Q: The target is a cupin type-2 domain-containing protein.

Target sequence: MTQPCETLYLREPCGGVPNNALPVLLYRQALPADADDAAVWFEQRFAQHQWPARWRYPVFTYTHFHTNTHEVLGIYAGEAQIQLGGEAGPVVTLRAGDAVLIPAGVGHKQIDASADFMAAGAYPEGLSPDKFLDEPAQLAQTRKNVAQVAKPSRDPLFGTEGGLVTLW

Starting minibinder sequence: GLSKEELKEIMREEFIEYIKELKEEGEELSWIDIHELYFEFVDSNFSEDEYLADYRKDPVKELFLSDLFDEMNEEIEELLNQ

In silico complex, binder last:
């Protein structure tokens, strides 16, 4: 049974992390039970909806965010505690089979992870992400950058039929 | 010993040369391939370097490696478009 898509709103800046009015979307157990290769499944699914995957890596252990693009992660191995929204933000558990859509500007950081934790990362239209850290002096500029990021026309998992199309 | 900047330059030069060699051998390389090769390259050639040992558990070392990869983005893009 497919789990509903969850929303998590992180609207307010946290220190030097701008965050976004758009919600983080959590796709619990999006991976079909019979997928042979979880990483390939996520990568192909994302690419089908014009979010070509760019890398396979666990989430960095420092707070970071992208100001020029949104990001989707498909968790294909292990599990991790991921802090969203900056140092005062909530911590969520992501497990193999889950995906998470992180709006531009939303901070994310690995707090703890199993040794095998891995994710595939993808960006709309194959955009090359920038990287910013939690630095309050940069907040005015990063908020301005985030405000200019276009909303994609397709959800990385649901295409035109759901997810960000209905929730953003 | 090497400074962090000198280490970064050595790693950049060696990695870019490695990618060029693979392209000359006819390899078709995507960004996913490049990113995986980069961390395999680090693991294979620098995992015993005290500065980079256990980097996946160390935010400072992770940032160093991420910054180095980002600095190569334009050059890698040119290689992928050849």
């Amino acid at each position: 049974m497919t789990q509903p898509c969850e929303t998590l709103y992180l609207r307010e800046p946290c220190g030097g992390v701008p965050n976004n009015a758009l919600p983080v979307l959590l796709y619990r157990q999006a991976l079909p039970a019979d997928a042979d290769d979880a990483a390939v499944w996520f990568e192909q699914r994302f690419a089908q909806h014009q979010w070509p995957a760019r890398w396979r890596y666990p989430v960095f252990t420092y707070t970071h965010f992208h100001t020029n693009t949104h990001e989707v992660l498909g968790i294909y191995a292990g599990e991790a505690q991921i802090q969203l929204g900056g140092e005062a933000g909530p911590v969520v558990t992501l497990r193999a089979g889950d995906a998470v859509l992180i709006p531009a500007g939303v901070g994310h950081k690995q707090i703890d992870a199993s040794a095998d934790f891995m994710a595939a990362g993808a960006y709309p239209e194959g955009l090359s992400p920038d990287k910013f850290l939690d630095e309050p002096a940069q907040l005015a500029q990063t908020r301005k950058n985030v405000a200019q990021v276009a909303k994609p026309s397709r959800d990385p998992l649901f295409g035109t039929e759901g997810g960000l199309v209905t929730l953003w | 010993g090497l400074s962090k900047e000198e280490l970064k330059e050595i790693m950049r030069e060696e990695f870019i040369e490695y990618i060029k060699e693979l392209k000359e051998e006819g390899e078709e390389l995507s960004w996913i391939d490049i990113h995986e090769l980069y961390f395999e390259f680090v693991d294979s050639n620098f995992s015993e370097d005290e500065y980079l040992a256990d980097y996946r558990k160390d935010p400072v070392k992770e940032l160093f490696l991420s910054d180095l990869f980002d600095e190569m983005n334009e050059e890698i893009e040119e290689l992928l478009n050849q």

All structures and outcomes here are computed predictions, unconfirmed by experiment.

The first variant is Tyr55→Phe/Pro59→Val. The binder's loop residue Tyr55 grazes target Tyr57, and Pro59, in helix 3, rests against target Thr61 and Tyr62. True or false: this costs the binder some binding.

A: True, predicted binding falls sharply. The variant has no reliable placement on the target, so its contacts are unknown. Phenylalanine only removes a hydroxyl, while valine gives up proline's rigid ring, which seems the likelier disruption. The starting sequence remains the working design.

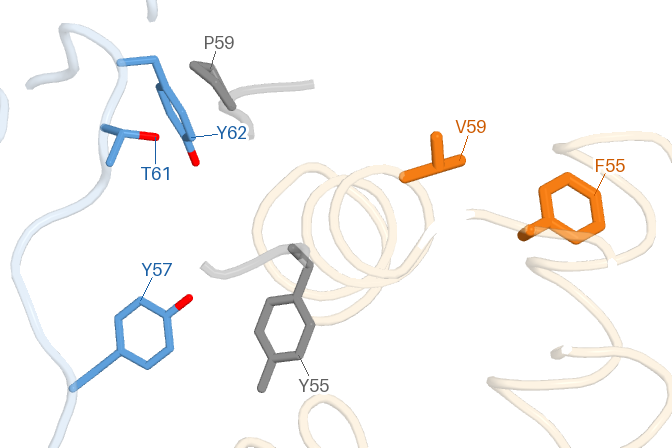
Tyr55→Phe/Pro59→Val overlaid on the starting pose, with old side chains gray, new ones orange, and target Tyr57, Thr61 and Tyr62 blue. Dashes in these pictures mark polar contacts in a single prediction; the description keeps to bonds found in a majority of the models.

Q: Arg56→Glu/Pro59→Leu replaces the same proline and a binder loop arginine that brushes target Tyr57, Pro58 and Thr61. Will the binder engage more strongly?

A: No, it is predicted to engage far less strongly, with no dependable bound arrangement. Leucine may fit poorly where the compact proline meets target Thr61 and Tyr62, though the loop's charge reversal could also contribute.

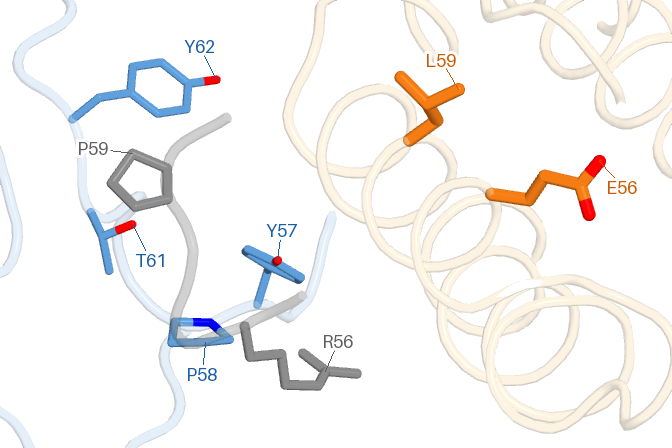
Arg56→Glu/Pro59→Leu overlaid on the starting pose, beside target Tyr57, Pro58, Thr61 and Tyr62.

Q: Binder Phe39, in helix 2, lies against target Tyr57. Can Phe39→Ala/Pro59→Gly, which trims it along with the proline, be regarded as beneficial?

A: No, it is computed to be highly detrimental, and the binder's position becomes uncertain. Both mutations remove packing surface, and glycine may also loosen helix 3.

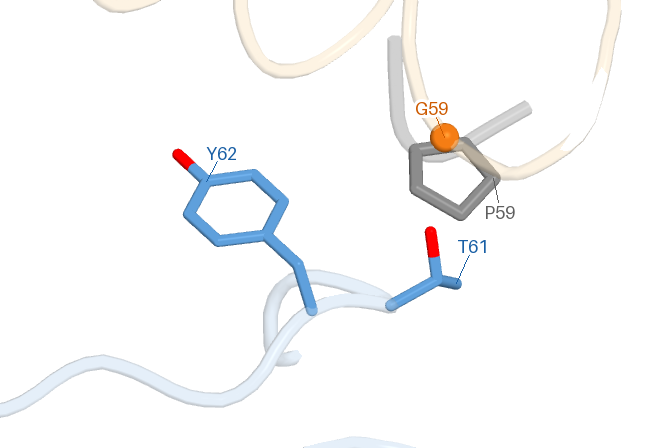
Pro59→Gly overlaid on the starting pose, beside target Thr61 and Tyr62.

Q: In binder helix 3, Glu62 hydrogen-bonds to target Tyr57 and Thr61, including the Thr61 backbone, and packs against Phe60, Thr61 and Tyr62. Its neighbor Leu63 touches target Tyr62 and Leu133. Frankly, is Glu62→Asp/Leu63→Asn bad news?

A: Yes, modelled binding suffers badly, and no convincing complex emerges. Aspartate keeps the charge but shortens its reach, while asparagine puts a polar group at a hydrophobic contact. Either could account for the loss.

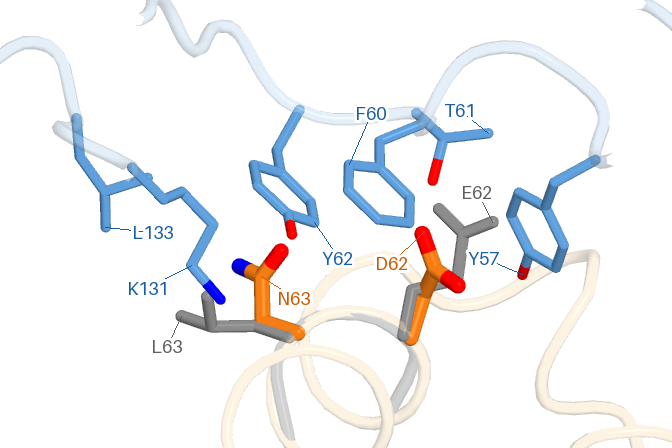
Glu62→Asp/Leu63→Asn overlaid on the starting pose, near target Tyr57, Phe60, Thr61, Tyr62 and Leu133.

Q: Phe39→Met/Asp70→Gln replaces the binder's ring against target Tyr57 and a helix 3 aspartate that forms a salt bridge with target Lys131. How would the interaction change?

A: It is predicted to weaken greatly, leaving the binding geometry unresolved. Flexible methionine may be a poor substitute for a flat ring, and neutral glutamine cannot form the salt bridge. Their effects cannot be separated here.

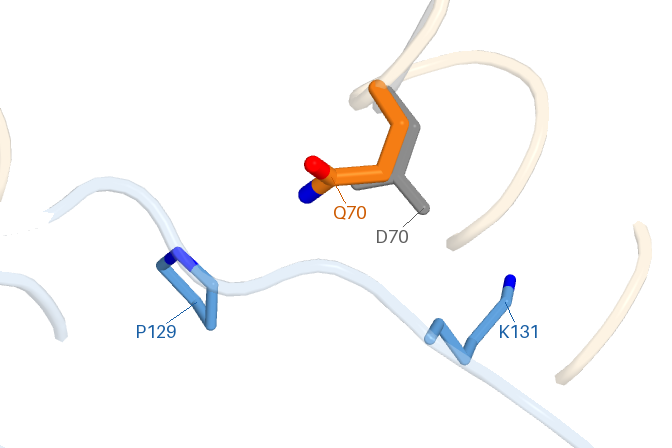
Asp70→Gln overlaid on the starting pose, beside target Pro129 and Lys131.

Q: Binder Glu36, in helix 2, packs against target Arg56 and pairs with its charge. Is Glu36→Asp/Glu62→Lys, which also replaces the glutamate bonded to target Tyr57 and Thr61, likely to be harmful?

A: Yes, the expected harm is large, and no trustworthy contacts can be read. Lysine's side chain cannot accept hydrogen bonds as glutamate does, a plausible cause, although the shorter acid at position 36 may matter too.

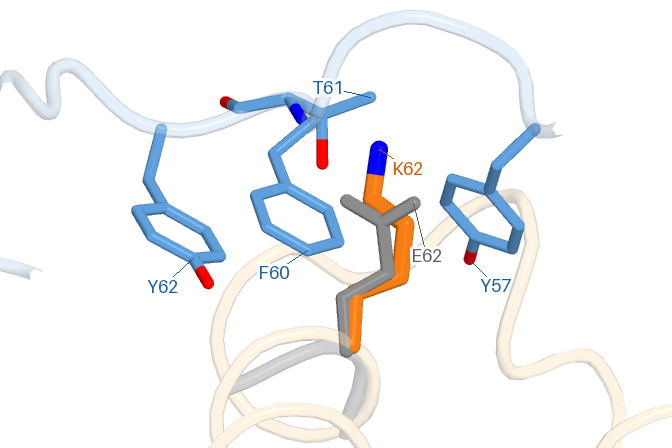
Glu62→Lys overlaid on the starting pose, among target Tyr57, Phe60, Thr61 and Tyr62.

Q: Pro59→Tyr/Asp67→Trp changes two binder helix 3 residues: the proline against target Thr61 and Tyr62, and another aspartate bridged to target Lys131. True or false: this costs binding.

A: True, much of the predicted binding is lost, along with any clear docking position. Two bulky aromatics may crowd this face of the helix, and tryptophan offers the lysine no negative charge.

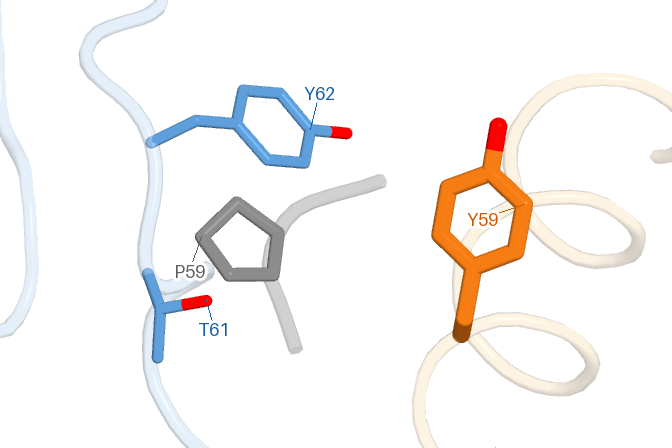
Pro59→Tyr overlaid on the starting pose, beside target Thr61 and Tyr62.

Q: Trp31→Glu/Pro59→Tyr combines that proline mutation with one in helix 2, where binder Trp31 leans on target Arg54. Will engagement be stronger?

A: No, it is modelled as far weaker, without a credible bound structure. Glutamate could in principle pair with arginine, but sacrifices tryptophan's broad surface. Every Pro59 replacement fares badly, which implicates the proline, though each comes with a second mutation.

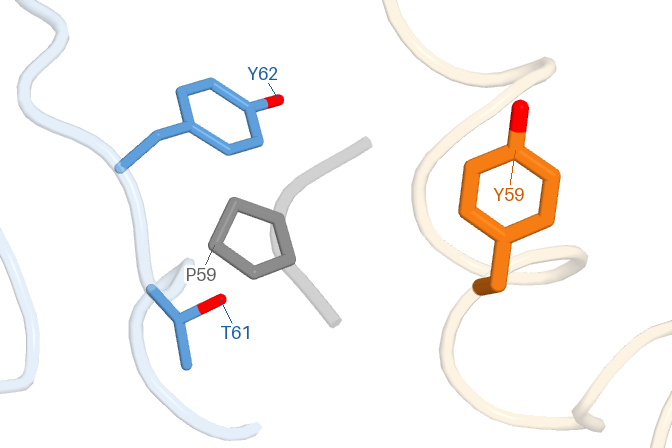
Pro59→Tyr from this variant overlaid on the starting pose, with target Thr61 and Tyr62.

Q: Binder Ile32, in helix 2, contacts target Glu43, Ala53, Arg54 and Arg56, while binder Tyr55 skims target Tyr57. Can Ile32→Val/Tyr55→Phe be regarded as beneficial?

A: Yes, predicted binding improves, and this becomes the working design. Val32 packs along target Ala53, Arg54, Trp55 and Arg56, leaves Glu43, and gains a backbone-to-backbone hydrogen bond with Arg54. Binder Phe55 still only skims target Tyr57, and binder Glu62 stops packing against target Thr61 but keeps its hydrogen bonds.

The smaller valine may let the helix settle closer to the target's strand, though neither mutation is tested alone. Since Phe55 is tolerated here, Pro59→Val looks more responsible for the first variant's loss.

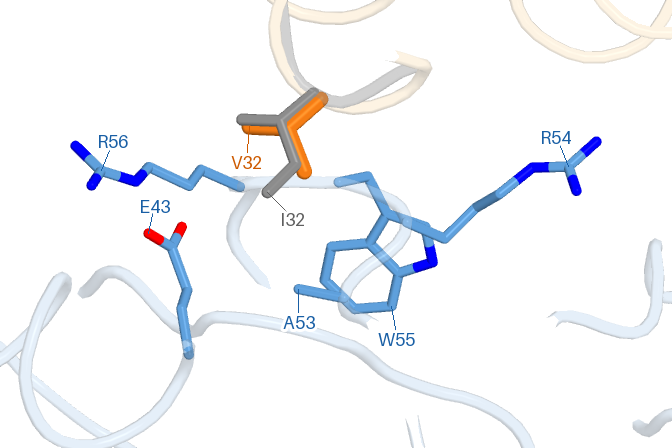
Ile32→Val with target Glu43, Ala53, Arg54, Trp55 and Arg56.

Q: On this new background, Glu36→Gly/Glu62→Met removes the binder acid paired with target Arg56 and the one bonded to target Tyr57 and Thr61. Is that bad news?

A: Yes, computed binding drops steeply, and the binder cannot be placed with confidence. Methionine has roughly glutamate's length but no carboxylate, so it probably cannot sustain those hydrogen bonds. Glycine may also destabilize helix 2.

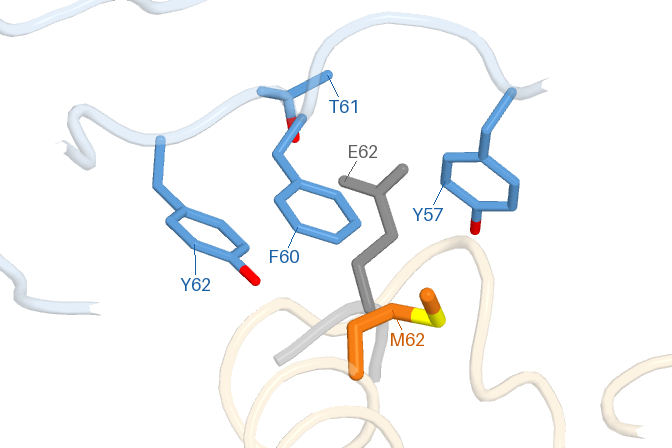
Glu62→Met with target Tyr57, Phe60, Thr61 and Tyr62.

Q: Binder His35, in helix 2, sits against target Trp55 and Tyr57. How would His35→Phe/Glu62→Lys, changing it together with that hydrogen-bonding glutamate, affect the interaction?

A: It would weaken it greatly, according to the prediction, which gives no firm bound geometry. Both variants carrying Lys62 lose heavily, suggesting that the site disfavors a positive group. The effect of Phe35 itself remains unknown.

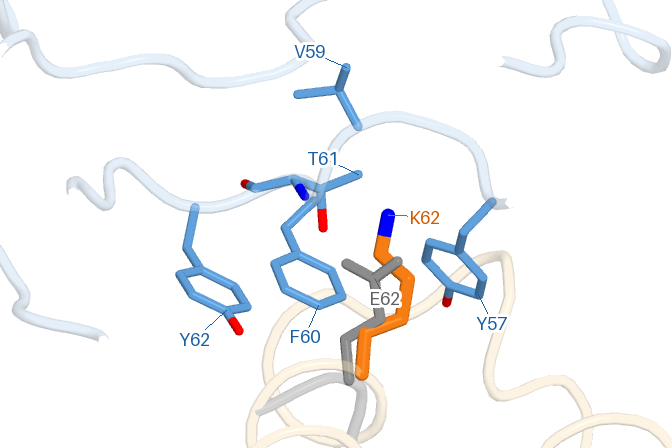
Glu62→Lys overlaid on the working design's pose, near target Tyr57, Val59, Phe60, Thr61 and Tyr62.

Q: Phe39→Tyr/Asp67→Glu adds a hydroxyl to the binder ring on target Tyr57 and lengthens an acid paired with target Lys131. Is it likely to be harmful?

A: No, it is predicted to be about neutral, and the working design stays unchanged. Tyr39 keeps the packing against target Tyr57. Glu67 loses the salt bridge and only grazes target Lys131, while binder Ser66 gains a hydrogen bond to target Tyr62. That bridge may be dispensable, or its loss may be offset.

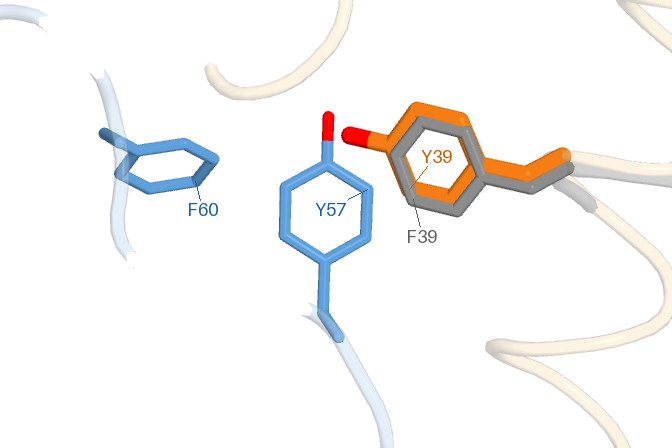
Phe39→Tyr with target Tyr57 and Phe60.

Q: Glu62→Asp/Asp67→Ala shortens the binder acid bonded to target Tyr57 and Thr61 and removes one paired with target Lys131. True or false: this costs binding.

A: True, and the predicted loss is large. Yet Asp62 keeps the hydrogen bonds and the packing against target Phe60 and Tyr62. Ala67 hardly reaches target Lys131, and target Tyr62 loses its packing with binder Pro59 while gaining a hydrogen bond from binder Ser66.

These contacts do not fully explain so large a drop. The shorter acid may pull helix 3 into a poorer position, or negative charge at position 67 may help even without a direct bridge.

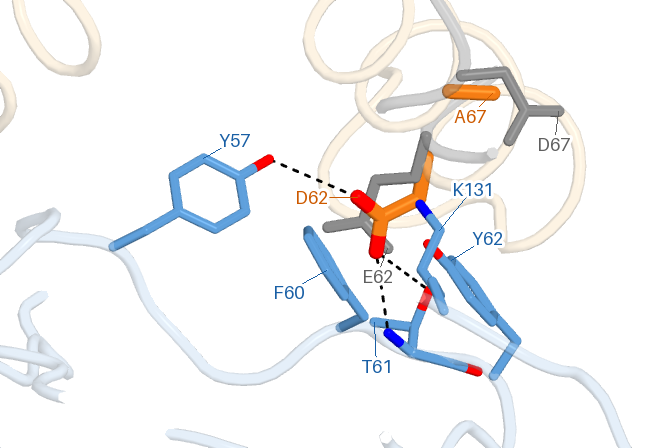
Glu62→Asp/Asp67→Ala with target Tyr57, Phe60, Thr61, Tyr62 and Lys131.

Q: Glu62→Phe/Leu63→Trp replaces that same binder glutamate and the leucine touching target Tyr62 and Leu133. Will these rings engage the target more strongly?

A: No, far less strongly in the prediction, with no well-defined complex. Although this target patch is aromatic, the large rings may not fit, and phenylalanine cannot make glutamate's hydrogen bonds.

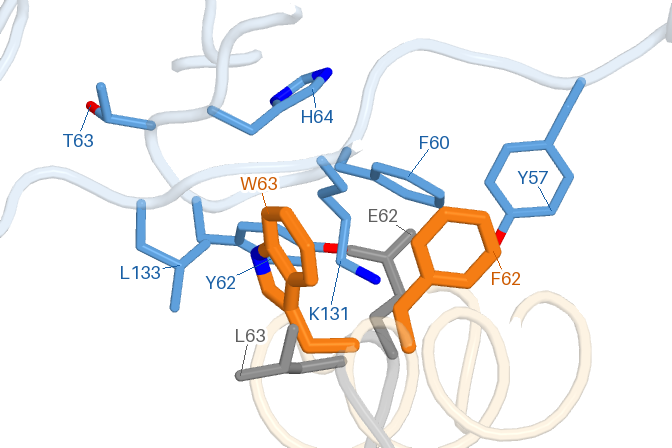
Glu62→Phe/Leu63→Trp overlaid on the working design's pose, near target Tyr57, Phe60, Tyr62, Lys131 and Leu133.

Q: Along binder helix 3, Ser66 touches target Phe60 and hydrogen-bonds to Lys131, while binder Asn73 lightly contacts target Arg54 and Ser128. Can Ser66→Gln/Asn73→Gln be considered beneficial?

A: No, it is detrimental to predicted binding. Gln73 gains hydrogen bonds to target Arg54 and Ser128, but Gln66, though still against Phe60, loses the bond to Lys131. A small hydroxyl may suit position 66 better, and added hydrogen bonds elsewhere do not guarantee a net gain.

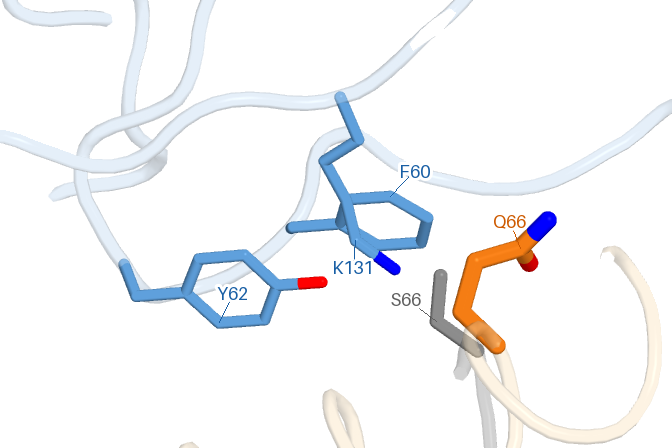
Ser66→Gln with target Phe60, Tyr62 and Lys131.

Q: Glu36→Thr/Val60→Glu replaces the binder's salt-bridge partner for target Arg56 and a helix 3 valine with no consistent target contact. Plainly, is that bad news?

A: No, it is good news: predicted binding rises greatly, and both mutations join the working design. Thr36 only brushes target Arg56, Glu60 makes no lasting target contact, and binder Ser66 gains a hydrogen bond to target Tyr62.

The contacts do not explain the gain, since that same bond also appears in a neutral variant and a much weaker one. Threonine might ease the fit, or Glu60 might alter the local charge or helix stability, but neither can be credited alone.

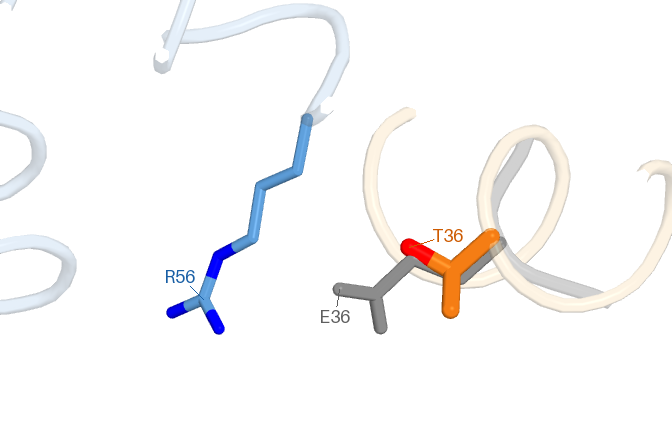
Glu36→Thr with target Arg56.

Q: Which design is best overall?

A: The one carrying Ile32→Val/Glu36→Thr/Tyr55→Phe/Val60→Glu. It is predicted to bind far better than the start, with a confidently modelled interface.

Final sequence: GLSKEELKEIMREEFIEYIKELKEEGEELSWVDIHTLYFEFVDSNFSEDEYLADFRKDPEKELFLSDLFDEMNEEIEELLNQ

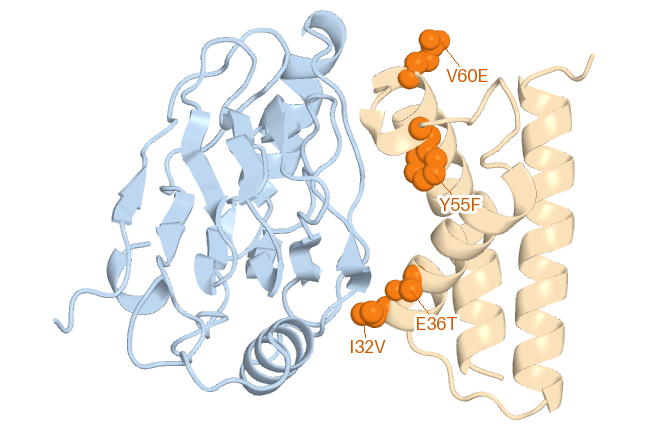
The whole final complex, with the target pale blue, the binder pale orange, and side chains that differ from the start as orange spheres.

Q: What does this target want from a binder?

A: The predictions favor two helices covering the target's stretch from Ala53 to Tyr62 and reaching Lys131 and Leu133. Because mutations come in pairs, preferences at single positions are inferences.

On binder helix 2, they favor broad Trp31 against target Arg54, compact Val32 with its backbone bonded to the strand, and His35 against target Trp55 and Tyr57. Position 39 appears to suit an aromatic ring, either phenylalanine or tyrosine. A salt bridge from position 36 is unnecessary, at least with Thr36 and Glu60 together.

On binder helix 3, they favor rigid Pro59 against target Thr61 and Tyr62, the full-length carboxylate of Glu62 bonded to target Tyr57 and Thr61, and hydrophobic Leu63 against target Tyr62 and Leu133. Small, polar Ser66 and acidic Asp67 and Asp70 surround target Lys131, with glutamate apparently tolerated at 67.

They disfavor variants that replace Pro59 or Glu62, even with aspartate at 62, as well as those that crowd helix 3 with large aromatics, lengthen Ser66, or neutralize the acids facing target Lys131.